A phenylalanine on one of the target's helices lay in the middle of this binding site, its ring flanked by leucines, with arginines and acidic side chains farther out. The target was a nucleotidyltransferase family protein, and the binder a helical minibinder of 66 residues. All structures and outcomes here were computed, and none was measured in an experiment.

Target sequence: MKKSPLILIKPMYIDLSSLNYAFQTKPLLIGGMAMEYYGLRKSGADIDFVLTSADYVSLAKKHPDHLKDLYGDLGVCVGLFELWRTIMLFGYDFLADRALEEETYRVISLEKLLFLKTLGISVPKYEQDVRLLVQKIGDIQYGKDKQFGANHFVR

Starting binder: EDEDEDDEEILRILMAVFADILKKKKGEDFRYIIKGLKKYSGNFEYIKQVIDFLQDYFDDDDFDDR

That phenylalanine was Phe115, and the binder met it with Phe18 and Ile21 from its first helix and Ile33 from its second. Each new design was compared with the working design, the best up to that point.

The first design combined D7M and M15Y, and ranked far worse. The binder's Asp7 had formed a salt bridge with the target's Arg131, which uncharged methionine cannot do, while Met15 had no steady contact. No reliable pose emerged, and the blame could not be divided between the replacements.

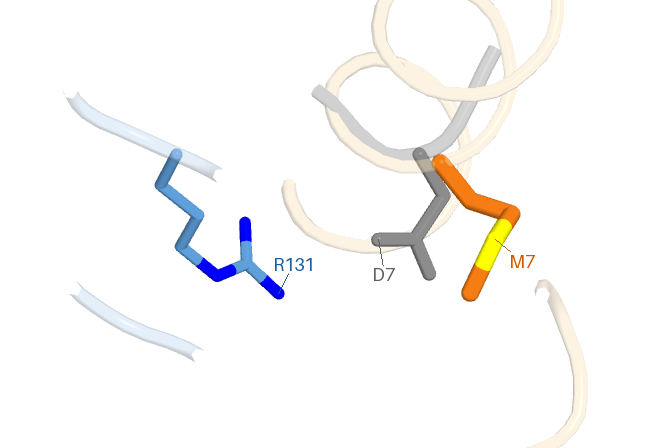
D7M beside the target's Arg131, with the old side chain in gray, the new one in orange and target residues in blue. Dashes in these pictures mark polar contacts in a single prediction; the text counts only contacts that most of the models share.

K25L was predicted to bind far worse. The binder's Lys25, in a loop, had rested against the target's Phe94. Leucine would seem a reasonable partner for an aromatic ring, yet the complex could not be modelled with confidence, and the contacts did not say why.

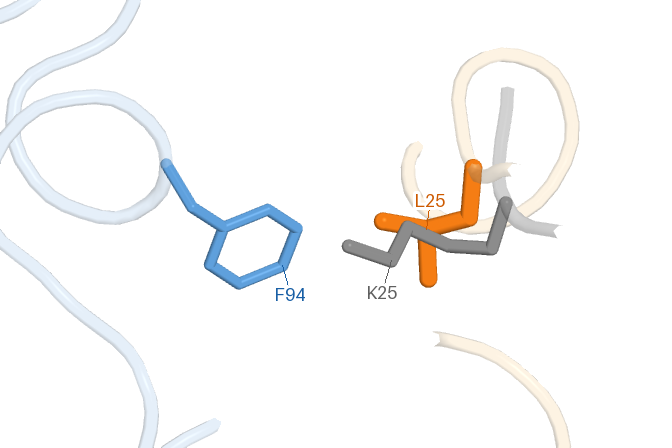
K25L next to the target's Phe94.

With G36D, the design ranked worse. Gly36, in the binder's second helix, had only grazed the target's Leu119. The new pose was uncertain, but a carboxylate may have been unwelcome beside that nonpolar side chain.

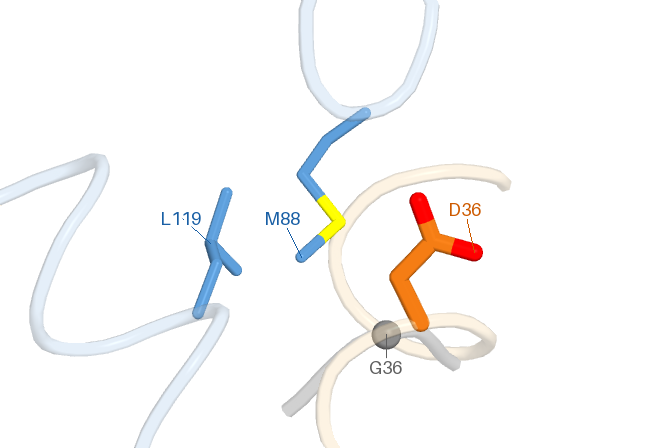
G36D with the target's Met88 and Leu119.

Y46R was predicted to impair binding severely. Tyr46, in the binder's third helix, had covered the target's Ile121. Trading a flat ring for a flexible, charged chain plausibly spoiled that packing, though no dependable pose was available to check.

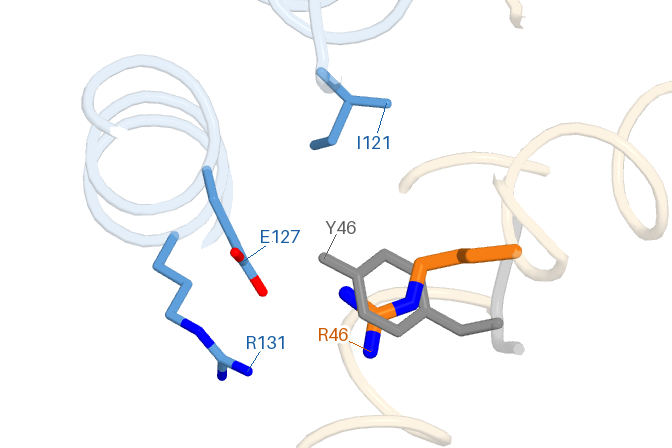
Y46R near the target's Ile121, Glu127 and Arg131.

A design carrying A16Q and I21Y ranked far worse. The binder's Ala16 had touched the target's Phe153, and Ile21 had nestled among Phe94, Lys112 and Phe115. Both replacements added bulk where surfaces already met, so either might explain the failure to find a convincing pose.

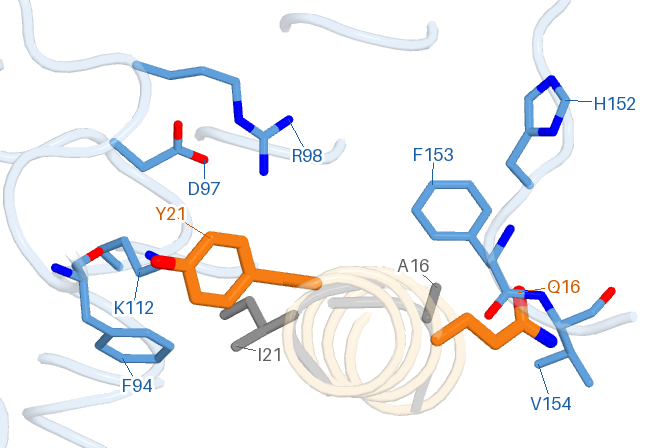
I21Y and A16Q laid onto the earlier pose, among target residues including Phe94, Lys112 and Phe153.

I33M was predicted to be very harmful. The binder's Ile33 had leaned on the target's Phe90 and Phe115. Methionine is also hydrophobic, but longer and unbranched, so shape may have mattered. Its placement remained unresolved.

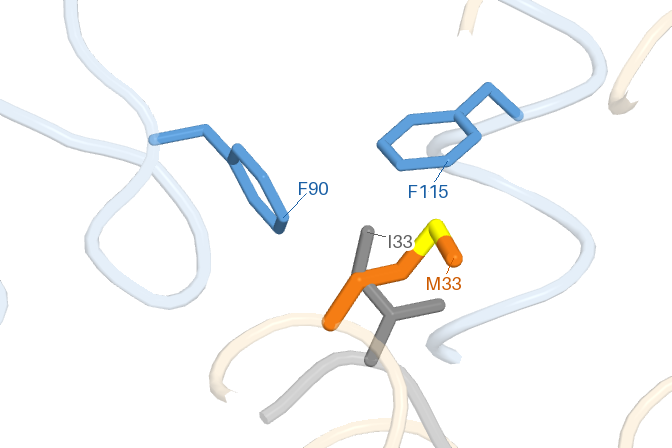
I33M with the target's Phe90 and Phe115.

Together, M15L and V17Y ranked far worse. The binder's Met15 had no regular partner, whereas Val17 had fitted against the target's Glu111 and Leu114. Crowding by tyrosine was a natural suspect, but the pose was unreliable and neither replacement was tried alone.

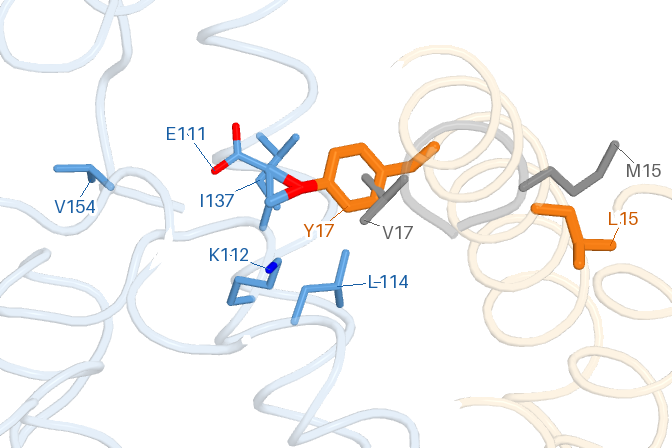
V17Y and M15L, with target residues including Glu111 and Leu114.

Pairing M15Q with S41K was predicted to weaken binding. The binder's Ser41 had brushed the target's Ile121, and neither new side chain made a lasting contact. Elsewhere, the binder's Tyr40 lost the target's Leu119 and Tyr46 lost Ile121, suggesting that this end of the interface had loosened.

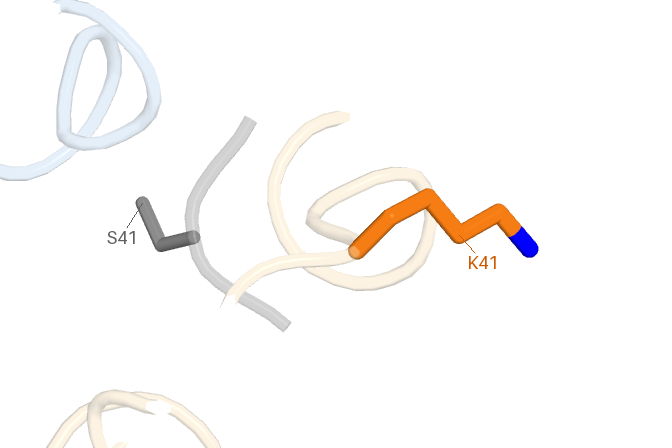
S41K, with the old binder laid onto the new pose and no target residue close enough to draw.

F18W ranked far worse. The binder's Phe18 had sat against the target's Phe115 and Thr118, at the heart of the site. Tryptophan's larger ring system probably did not fit there, although no trustworthy pose showed it directly.

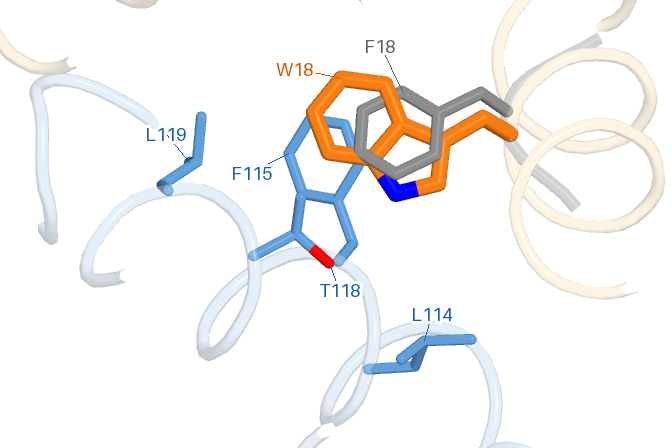
F18W among the target's Leu114, Phe115, Thr118 and Leu119.

Predicted binding fell sharply with I47Y. The binder's Ile47 had helped enclose the target's Ile121. The variant could not be placed confidently, perhaps because a long ring with a polar tip was a poor substitute for a compact aliphatic group.

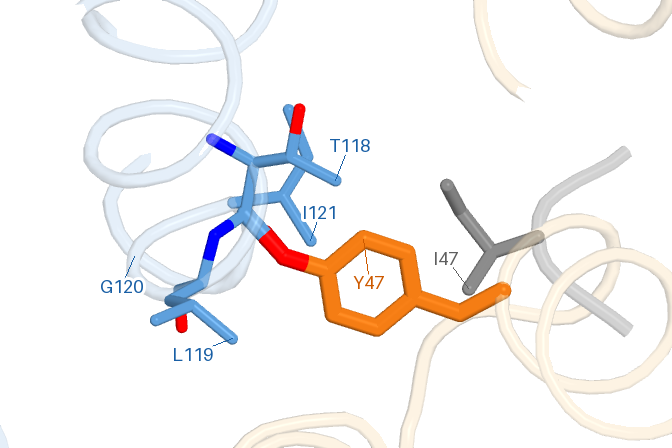
I47Y near the target's Thr118, Leu119, Gly120 and Ile121.

I13V ranked better and became the working design. Valine, one carbon smaller, kept the contacts that the binder's Ile13 had made with the target's Val134 and Ile137. Meanwhile the binder's Tyr40 shifted its packing from the target's Leu119 to Ser122. The smaller side chain may have let the binder settle differently, but the contacts offered no clear explanation.

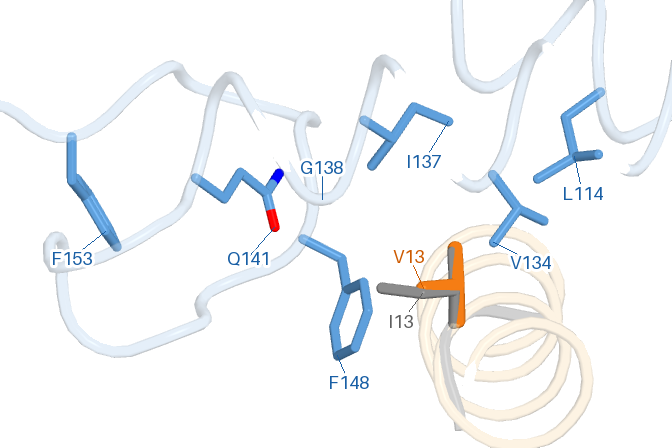
I13V facing target residues including Leu114, Val134 and Ile137.

Adding R12N and G36H was predicted to improve binding, and both were carried forward. Binder position 12 made no steady contact before or after. Gly36 had none in the working design either, but His36 reached the target's Met88. A ring could plausibly pack there in a way the earlier aspartate could not, though R12N may also have contributed.

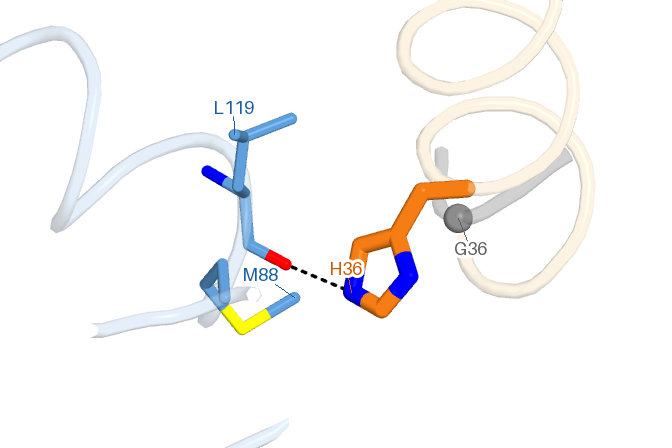
G36H with the target's Met88 and Leu119.

E3R was predicted to be harmless, ranking about the same, and was not kept. Neither side chain at this binder position engaged the target consistently, which probably explained why reversing the charge mattered so little.

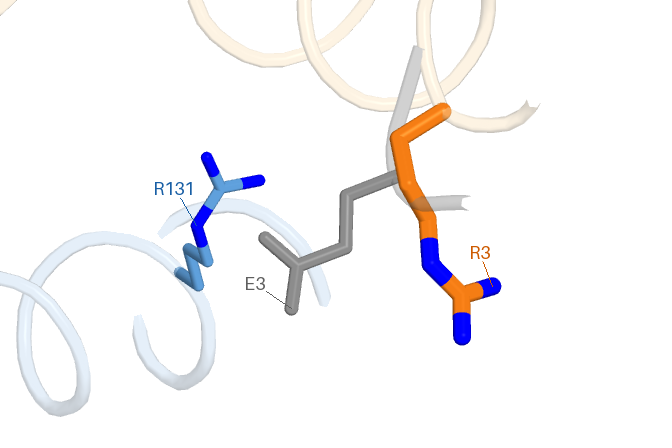
E3R and the target's Arg131.

K25L returned alongside I33V, and the pair ranked better, so both joined the working design. The binder's Leu25 lay against the target's Phe94, as lysine had, while Val33 kept Phe115 but gave up Phe90. Valine preserved the branching that methionine had lacked and may have eased the fit. K25L alone had fared badly in the starting binder, so its effect apparently depended on I33V or on the intervening replacements.

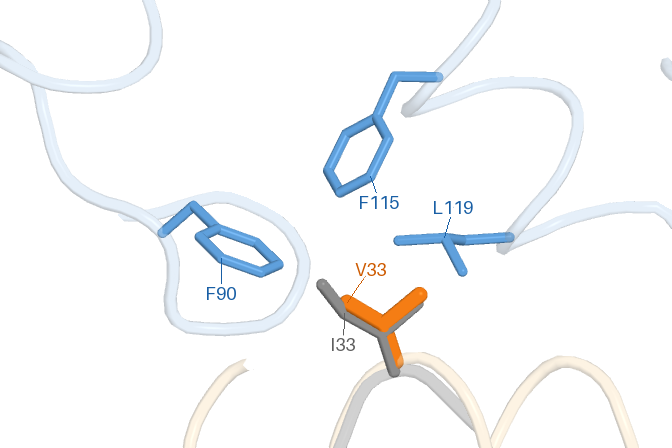
I33V with the target's Phe90, Phe115 and Leu119.

I21N was predicted to bind worse. The binder's Asn21 retained isoleucine's contacts with the target's Phe94, Lys112 and Phe115, and even added a hydrogen bond to Lys112. That bond probably did not repay the cost of burying a polar amide against aromatic rings.

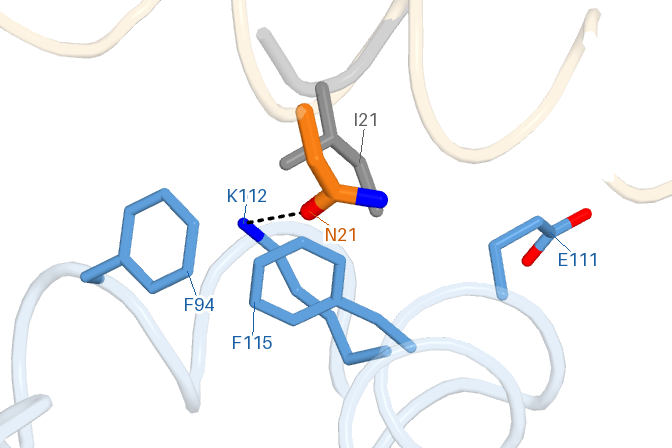
I21N among the target's Phe94, Glu111, Lys112 and Phe115.

The combination of Y32M and Y46A ranked far worse. The binder's Met32 still touched the target's Phe90, but lost tyrosine's hydrogen bond to the Met88 backbone. Ala46 gave up both the packing against the target's Ile121 and a hydrogen bond to Glu127. The binder's Leu14 moved from the target's Thr118 to Val134, and Phe44 picked up Val130 and Arg131, apparently without making up for the losses. Either tyrosine, or both, could have accounted for the drop.

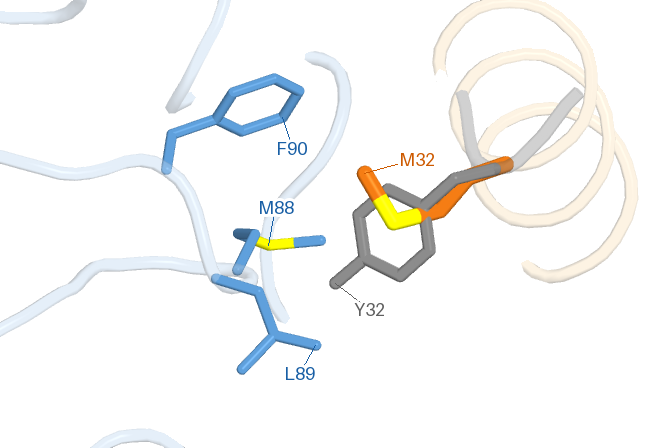
Y32M beside the target's Met88, Leu89 and Phe90.

The best design overall therefore carried R12N, I13V, K25L, I33V and G36H. It ranked far better than the starting binder, and its interface was predicted with confidence.

Final binder: EDEDEDDEEILNVLMAVFADILKKLKGEDFRYVIKHLKKYSGNFEYIKQVIDFLQDYFDDDDFDDR

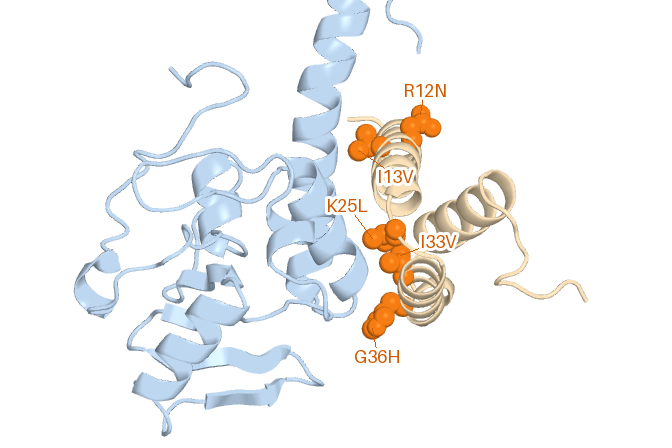
The final complex, with the target in pale blue, the binder in pale orange and the replaced side chains as orange spheres.

For this target, the predictions favored a closely fitted hydrophobic core. That meant phenylalanine at binder position 18, isoleucine at 21 and valine at 33 around the target's Phe115, with Val13, Leu14 and Val17 along the target's Leu114, Val134 and Ile137. The binder's Leu25 on Phe94 and His36 on Met88 belonged to successful pairs and were not shown to help alone.

At the edges, the favored designs kept tyrosines at binder positions 32 and 46, each able to pack and to form a hydrogen bond, with Tyr40, Phe44 and Tyr46 gathered around the target's Ile121. They also kept aspartates at 7 and 20 opposite the target's Arg131 and Arg98. Like charges remained close, with binder Glu9 near Asp139 and binder Lys24 near Arg98, but removing them was never tested. The predictions argued against enlarging side chains that were already well packed, putting a polar group at 21 or an acid at 36, and giving up the tyrosine at 46.